# Substitutions in an antibody Fv directed at a YlmC/YmxH family sporulation protein

The target, a YlmC/YmxH family sporulation protein from Clostridia: MRLMELKGKEIINIYDGSRLGTLGEGDLIINVETGEIEALVLPGSRGLLSIWGRRQELVIPWEAVHKVGSEVITIDLGPP

The starting Fv, numbered sequentially along each chain: VH: EVQLLESGGGLVQPGGSLRLSCAASGFTISDSNMNWVRQAPGKGLEWVSSIGSGPDTTYYADSVKGRFTISRDNSKNTLYLQMNSLRAEDTAVYYCAGLIRITIIYVWGQGTTVTVSS VL: DIQMTQSPSSLSASVGDRVTITCRSSQRRSQVLNWYQQKPGKAPKLLIFVREILESGVPSRFRGSGSETDFTLTISGLQPEDSATYYCQQMENLILTFGGGTKVEIK

Predicted complex (target, then binder):
Amino acid sequence: MRLMELKGKEIINIYDGSRLGTLGEGDLIINVETGEIEALVLPGSRGLLSIWGRRQELVIPWEAVHKVGSEVITIDLGPP
Amino acid sequence: EVQLLESGGGLVQPGGSLRLSCAASGFTISDSNMNWVRQAPGKGLEWVSSIGSGPDTTYYADSVKGRFTISRDNSKNTLYLQMNSLRAEDTAVYYCAGLIRITIIYVWGQGTTVTVSS
Amino acid sequence: DIQMTQSPSSLSASVGDRVTITCRSSQRRSQVLNWYQQKPGKAPKLLIFVREILESGVPSRFRGSGSETDFTLTISGLQPEDSATYYCQQMENLILTFGGGTKVEIK
Repeated sequence: MRLMELKGKEIINIYDGSRLGTLGEGDLIINVETGEIEALVLPGSRGLLSIWGRRQELVIPWEAVHKVGSEVITIDLGPP
Repeated sequence: EVQLLESGGGLVQPGGSLRLSCAASGFTISDSNMNWVRQAPGKGLEWVSSIGSGPDTTYYADSVKGRFTISRDNSKNTLYLQMNSLRAEDTAVYYCAGLIRITIIYVWGQGTTVTVSS
Repeated sequence: DIQMTQSPSSLSASVGDRVTITCRSSQRRSQVLNWYQQKPGKAPKLLIFVREILESGVPSRFRGSGSETDFTLTISGLQPEDSATYYCQQMENLILTFGGGTKVEIK
């Protein structure tokens, strides 16, 4: 899978059905020793993560990722 | 192996009460979102109630609000549906179902039959 | 609140046919849209999780697609064992909504 394909997928929290958007202009945190993905980093918005008045990134640990489909990434972030 | 087993169904008169049980094995219901879904004879699936994990927030279909109560006993690993003021329209097979959050497996029981008639 | 309109309510097709079942939500909401297969006398079985994700052990002839309010289950190369009733199901805030079902019969 190419990174561009991953960036286009919708990120969906399966706990409550909420959409978190796409990876889009976001980022990956990668362990340089193993090459494994450690987290998805979504660009900030004016959500809860904007506490300090600046854009806050939403960091989704790879452990929360359930499946990577062709058009979706399912995650479980549990109750808010 | 993961299983759900419903019990407590039976024949009851209108206005009566029943308590359904759903015993879980192979996973811990305290970590799971659990649901009751029913199916009237010859009809489709109808959601009845859900209970979330931590906190145990409960949700009910409008058709059963105020009459049915979902609960769980984590020490017995068992989900319950208390059904009061039963009506003929509550006649159905009642399924217990849940999402096991850790493994993300959907599991359904075999169902228990509730018949409400005079 | 949310209504799920599933169509057709029934269909009859031959082995090897491609069949398409649609599910339309009355509102643009959660994208947790699942597909179930139910055979007579048995509990429903999950086929497709969240629009497109095929459950383990489900044949690849089943495909889920769609987004927003319009969702589709496609069976390519219908087999005799696919004779069943199919339901879509949407979830938001732990509230489930089922479609009315589609009965699939083999000619």

All structures and binding effects here were computed rather than measured, and they may be mistaken.

## Step 1: VH I to E at position 104

VH I104, in CDR-H3, packed against target I14 and H66. Its replacement by glutamate was predicted to improve binding, and the variant became the working design.

E104 kept both contacts, reached target K67 and hydrogen-bonded to H66. VH R101 gained a hydrogen bond to the target P79 backbone, while VH S53 lost one to Y15. Glutamate probably suited this partly polar site because its stem could pack while its tip accepted hydrogen bonds.

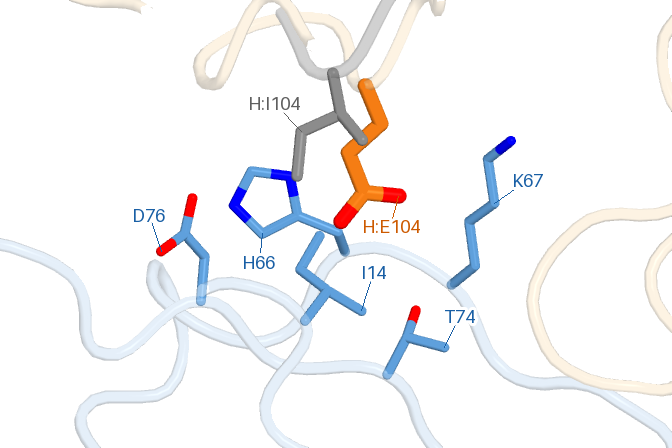
VH I to E at position 104 beside target I14, H66 and K67, with the old side chain gray, the new one orange and target residues blue. These views use one predicted model apiece and draw its polar contacts as dashes; the description keeps to bonds found in a majority of the models.

## Step 2: VL Q to E at position 31 and E to Y at position 52

VL Q31, in CDR-L1, lay against target I12 and R19 and made a backbone hydrogen bond with G17. VL E52, in CDR-L2, packed against target S70, E71 and V72, hydrogen-bonding to S70 and the backbone of S70 and E71. The pair was far inferior by the score and was discarded.

The complex could not be modelled reliably. Tyrosine may have disrupted the hydrogen bonds, but the two effects could not be separated.

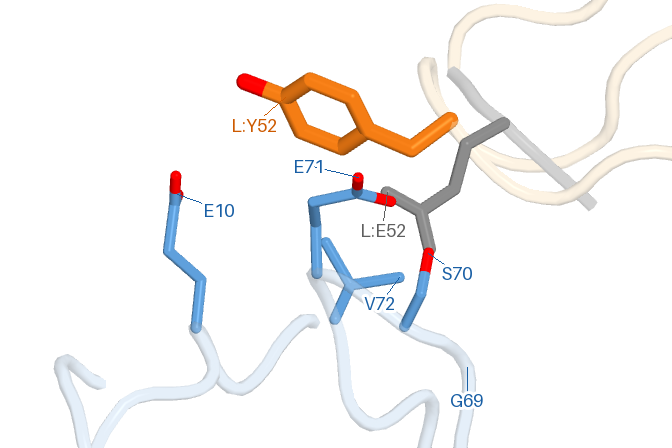
VL E to Y at position 52 near target S70, E71 and V72.

## Step 3: VH I to L at position 102 and VL S to G at position 30

VH I102, in CDR-H3, only grazed target H66, while VL S30, in CDR-L1, touched G17 and hydrogen-bonded to its backbone. The score scarcely moved, and the working design stood.

L102 packed against target D76 and made backbone hydrogen bonds to H66 and D76, but G30 had no lasting contact. These and other nearby gains and losses may have cancelled.

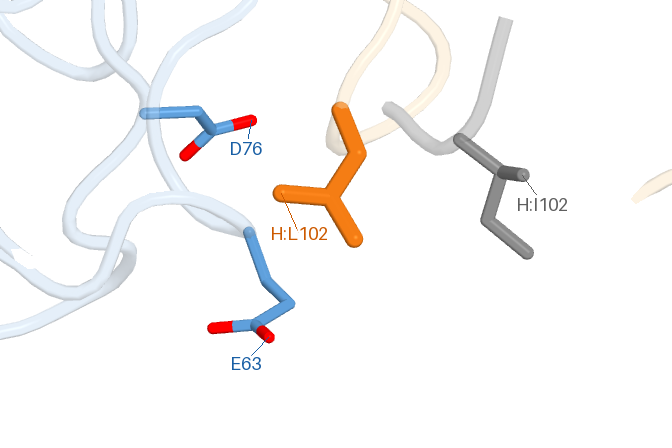
VH I to L at position 102 near target E63 and D76.

## Step 4: VH G to A at position 52 and VL L to F at position 94

VH G52, in CDR-H2, had no stable target contact, and VL L94, in CDR-L3, just brushed Y15. Together the substitutions were computed to be favorable, and both were carried forward.

F94 packed against target Y15 and D16, and A52 lightly touched Y15. VH N33 and S53 gained hydrogen bonds to Y15, and VL R51 gained a salt bridge to target E71, although VL E55 lost one to K67. Fuller enclosure of the tyrosine plausibly helped, but neither substitution was tested alone.

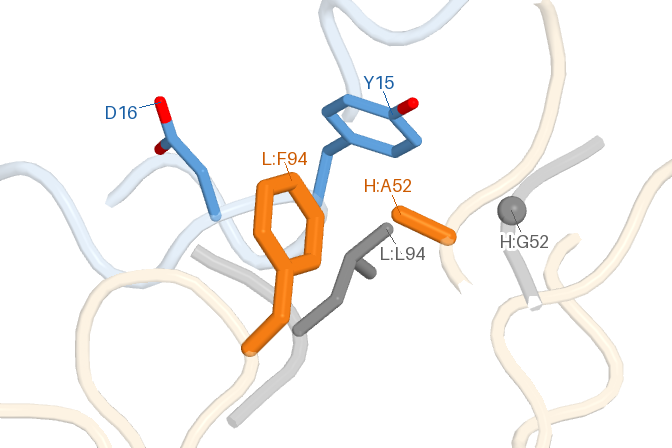
VL L to F at position 94 and VH G to A at position 52 around target Y15 and D16.

## Step 5: VL E to Q at position 55 and E to L at position 92

VL E55, in CDR-L2, now had no persistent contact, and VL E92, in CDR-L3, was in faint contact with target D16. This variant was superior by the score and became the working design.

Q55 remained out of contact, and L92 merely skimmed target D16 and G17, so the contacts explained little. Removing two negative charges, one beside D16, may have eased repulsion.

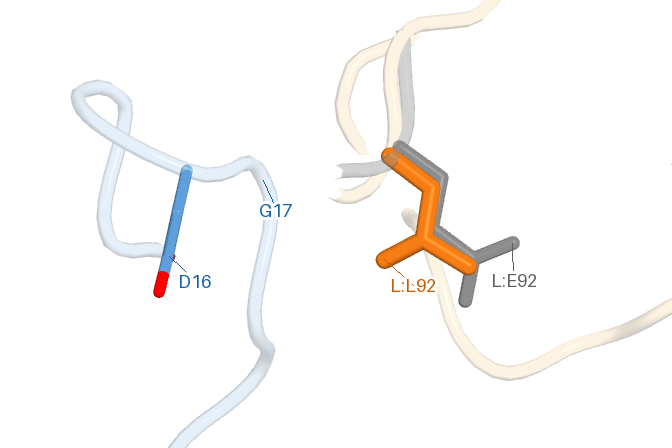
VL E to L at position 92 beside target D16 and G17.

## Step 6: VH S to G at position 53

VH S53, in CDR-H2, hydrogen-bonded to target Y15 through its backbone. Glycine left predicted binding essentially unchanged and was not adopted.

The bond survived, which suggested that the serine side chain contributed little.

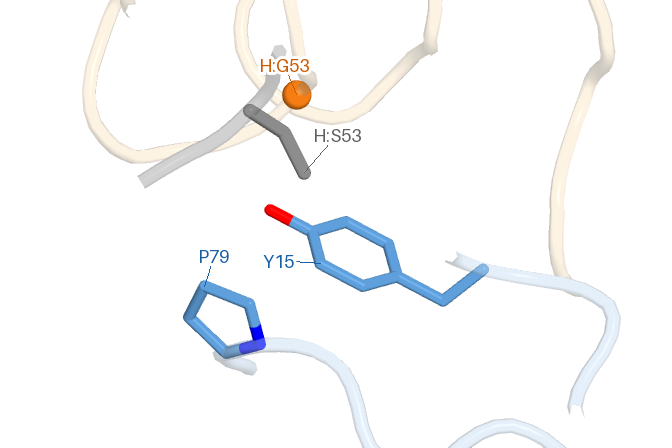
VH S to G at position 53 near target Y15 and P79.

## Step 7: VL R to G at position 29 and V to N at position 32

In CDR-L1, VL R29 grazed target G17 and R19, and VL V32 rested on G17. The pair was computed to be about neutral, so the working design was retained.

N32 still covered G17 and G29 still brushed R19, although VL R28 lost its backbone hydrogen bond to R19. Neither original side chain appeared essential.

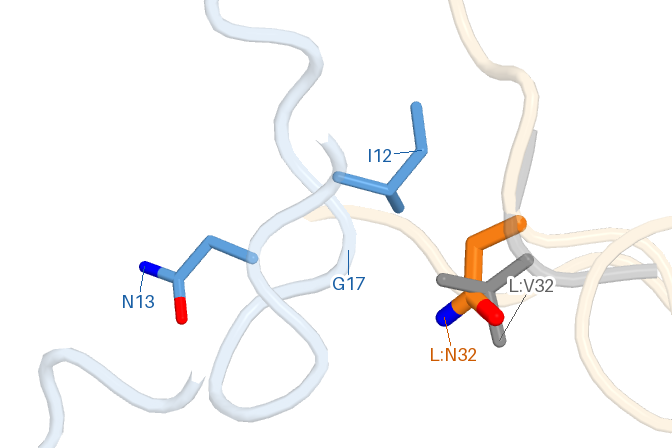
VL V to N at position 32 near target I12, N13 and G17.

## Step 8: VL E to G at position 52

VL E52 held target S70, E71 and V72 through packing and hydrogen bonds, despite lying near the like charge of E71. Glycine was predicted to impair binding severely and was rejected.

G52 made no stable contact, and VH L99 lost its packing against target I14. The hydrogen bonds to this loop were probably worth more than any repulsion cost, a reading also consistent with the tyrosine variant in step 2.

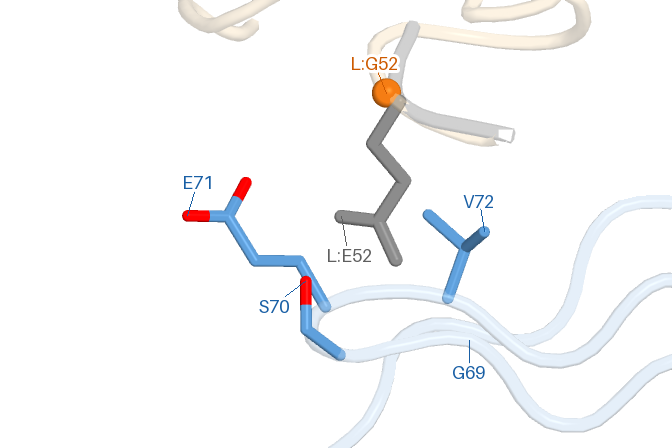
VL E to G at position 52 beside target G69, S70, E71 and V72.

## Step 9: VL Q to L at position 31 and V to N at position 32

VL Q31 packed against target I12 and R19, and VL V32 against G17. The combination was inferior by the score and was set aside.

L31 added contact with target E10, and N32 with I12, while VL R28 lost its bond to R19. Since N32 had been tolerated in step 7, suspicion fell on the leucine, a nonpolar group beside two charged residues.

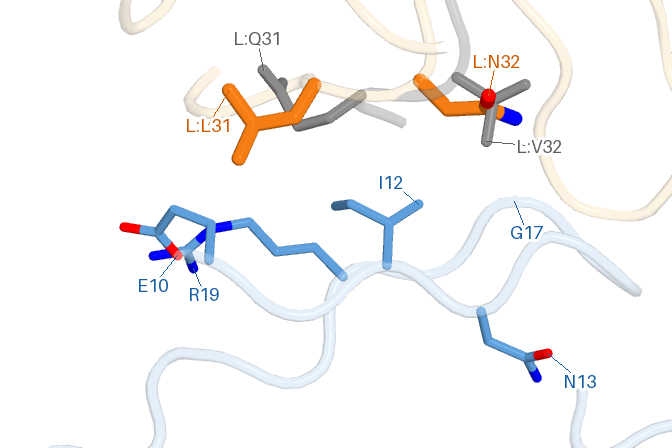
VL Q to L at position 31 and V to N at position 32 near target E10, I12, G17 and R19.

## Step 10: VH N to D at position 33 and P to L at position 55

VH N33, in CDR-H1, packed against target Y15 and hydrogen-bonded to its backbone. VH P55, in CDR-H2, had no regular contact. The substitutions were computed to be unfavorable and were dropped.

D33 hardly reached Y15, L55 made no lasting contact, and CDR-H3 lost contacts with target I14 and G78. Aspartate lacks asparagine's hydrogen-bond donor, which could explain the missing bond, though removing the proline might also have altered its loop.

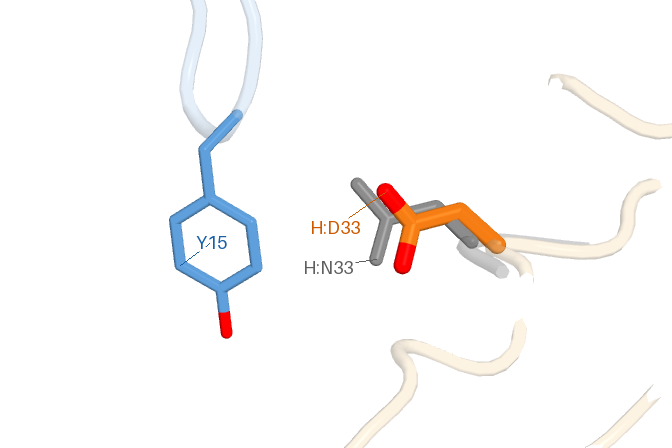
VH N to D at position 33 beside target Y15.

## Step 11: VL Q to L at position 31

VL Q31, the neighbor of target I12 and R19, was now replaced alone. Leucine was predicted to impair binding, and glutamine stayed.

L31 again touched target E10, I12 and R19, while VH L99 lost contact with I14, VL R51 with V72, and VL R28 its bond to R19. Leucine was thus enough to cause a decline, probably because a polar amide better suited these charged surroundings.

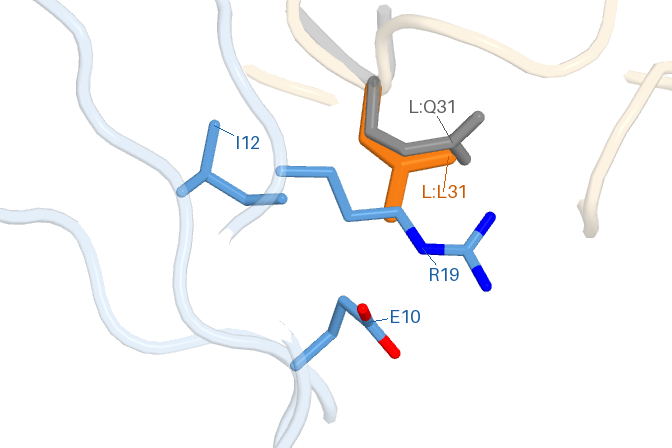
VL Q to L at position 31 among target E10, I12 and R19.

## Step 12: VH R to Q at position 101 and VL R to H at position 51

VH R101, in CDR-H3, formed a salt bridge with target D76, packed against D76 and G78, and hydrogen-bonded to H66 and the backbone of G78 and P79. VL R51, in CDR-L2, formed salt bridges with target E10 and E71 and touched V72. The variant was markedly inferior by the score and was discarded.

Q101 retained only the D76 packing and its backbone bond to H66, and H51 just grazed I12 and V72. VH E104 also lost its bond to H66. Losing the salt bridges on both chains was the likely cause, although each arginine's share was unknown.

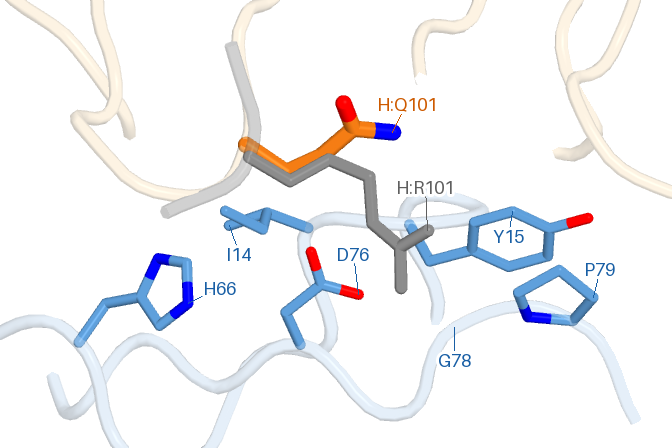
VH R to Q at position 101 near target H66, D76, G78 and P79.

## Step 13: VH E to N at position 104 and VL F to V at position 94

VH E104 packed against target I14 and H66 and by now hydrogen-bonded to both H66 and T74. VL F94 lay against target Y15 and D16. The pair was computed to be unfavorable, leaving the working design in place.

N104 kept only the H66 contacts, V94 scarcely met Y15, and VH N33 lost its hold on Y15. Both smaller side chains seemed to lack reach, and either could have been responsible.

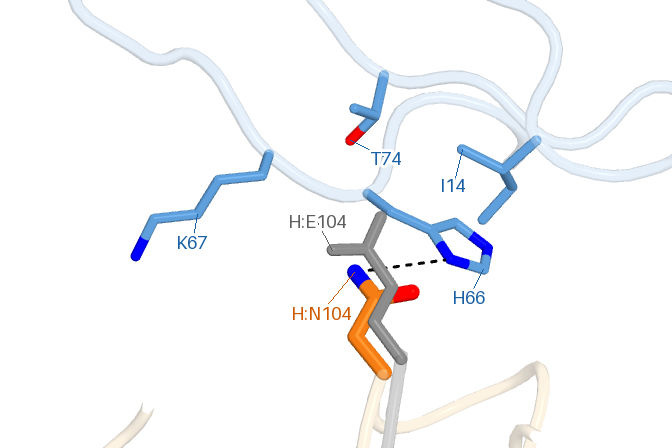
VH E to N at position 104 near target I14, H66 and T74.

## Step 14: VH R to Y at position 101 and VL F to Y at position 94

VH R101 engaged target H66, D76, G78 and P79, and VL F94 covered Y15 and D16. The two tyrosines were predicted to impair binding greatly and were not kept.

Y94 preserved the packing, whereas Y101 only rested against D76, without a salt bridge or hydrogen bonds. VH E104 again lost its bond to H66. This pointed to the missing arginine, although a penalty from the added hydroxyl at VL 94 could not be excluded.

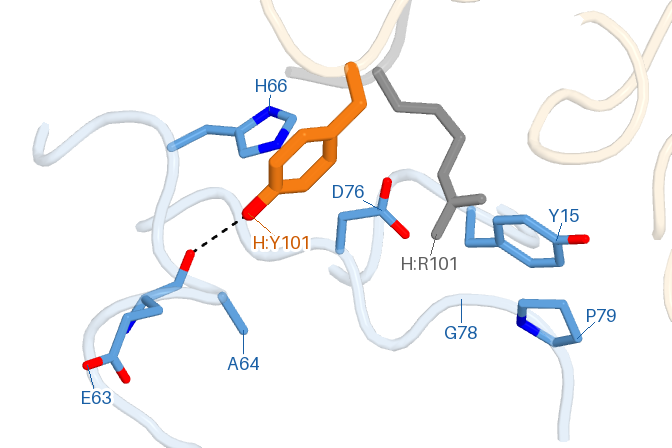
VH R to Y at position 101 near target H66, D76, G78 and P79.

## Step 15: VL R to F at position 28 and L to Y at position 92

VL R28, in CDR-L1, made a backbone hydrogen bond to target R19, and VL L92 lightly touched D16 and G17. By the score the variant was level with the working design, which was retained.

F28 packed against R19, and Y92 brushed target D16, G17 and S18. VL S30 regained its bond to G17, but framework residue VL E68 lost its salt bridge to R19. These exchanges may have balanced out.

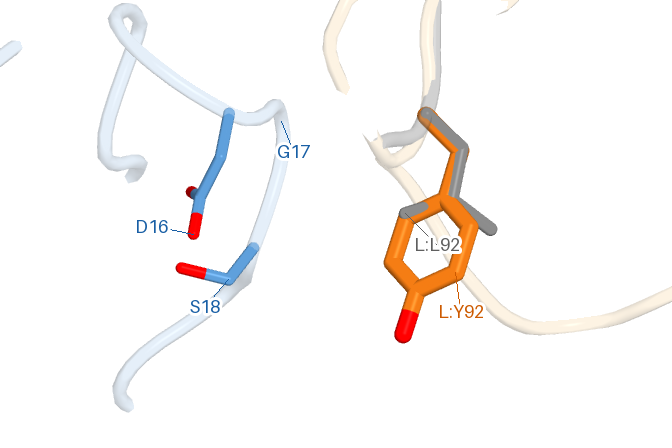
VL L to Y at position 92 beside target D16, G17 and S18.

## Step 16: VL V to Y at position 50 and F to L at position 94

VL V50, in CDR-L2, sat against target I12 and T74, and VL F94 against Y15 and D16. The combination was computed to be strongly unfavorable and was rejected.

No reliable binding mode emerged. Earlier designs had accommodated L94, so crowding by the much larger tyrosine was a plausible, though unisolated, cause.

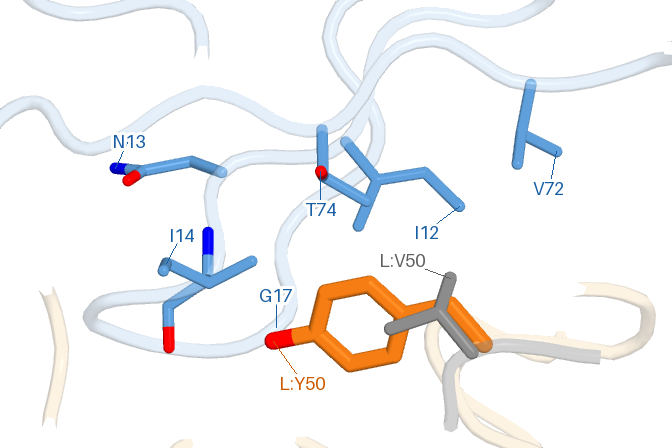
VL V to Y at position 50 near target I12, V72 and T74.

## The resulting design

The best design overall came from step 5. It carried VH G to A at position 52 and I to E at position 104, with VL E to Q at position 55, E to L at position 92 and L to F at position 94. It was far superior to the start by the score, and its interface was predicted with moderate confidence.

Its sequence: VH: EVQLLESGGGLVQPGGSLRLSCAASGFTISDSNMNWVRQAPGKGLEWVSSIASGPDTTYYADSVKGRFTISRDNSKNTLYLQMNSLRAEDTAVYYCAGLIRITEIYVWGQGTTVTVSS VL: DIQMTQSPSSLSASVGDRVTITCRSSQRRSQVLNWYQQKPGKAPKLLIFVREILQSGVPSRFRGSGSETDFTLTISGLQPEDSATYYCQQMLNFILTFGGGTKVEIK

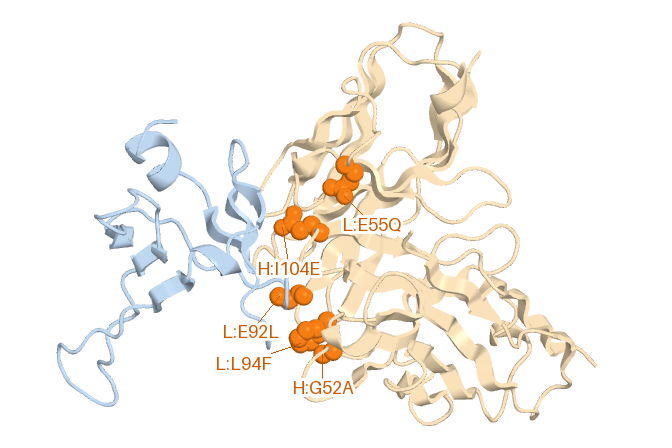
The whole final complex, with the target pale blue, the Fv pale orange and side chains differing from the start as orange spheres.

## What the predictions favored for this target

The predictions favored arginines facing the target's acidic residues, VH R101 at D76 and VL R51 at E10 and E71. They also favored glutamates with hydrogen-bonding partners, VL E52 at the S70–E71 loop and VH E104 at H66 and T74. Target Y15 appeared best served by a phenyl ring at VL 94, an amide at VH 33 and perhaps alanine at VH 52. Beside target I12, the preferred residues were a polar glutamine at VL 31 and a compact valine at VL 50. Uncharged residues at VL 55 and 92 were favored together.

The clearest things to avoid, each tested alone, were removing the VL E52 side chain and placing leucine at VL 31. Paired substitutions also argued against replacing the two arginines, shortening VH 104 or VL 94, putting an acid at VH 33 and adding bulk at VL 50. More contacts alone did not ensure better predicted binding; charge, reach and hydrogen bonding apparently had to match the site.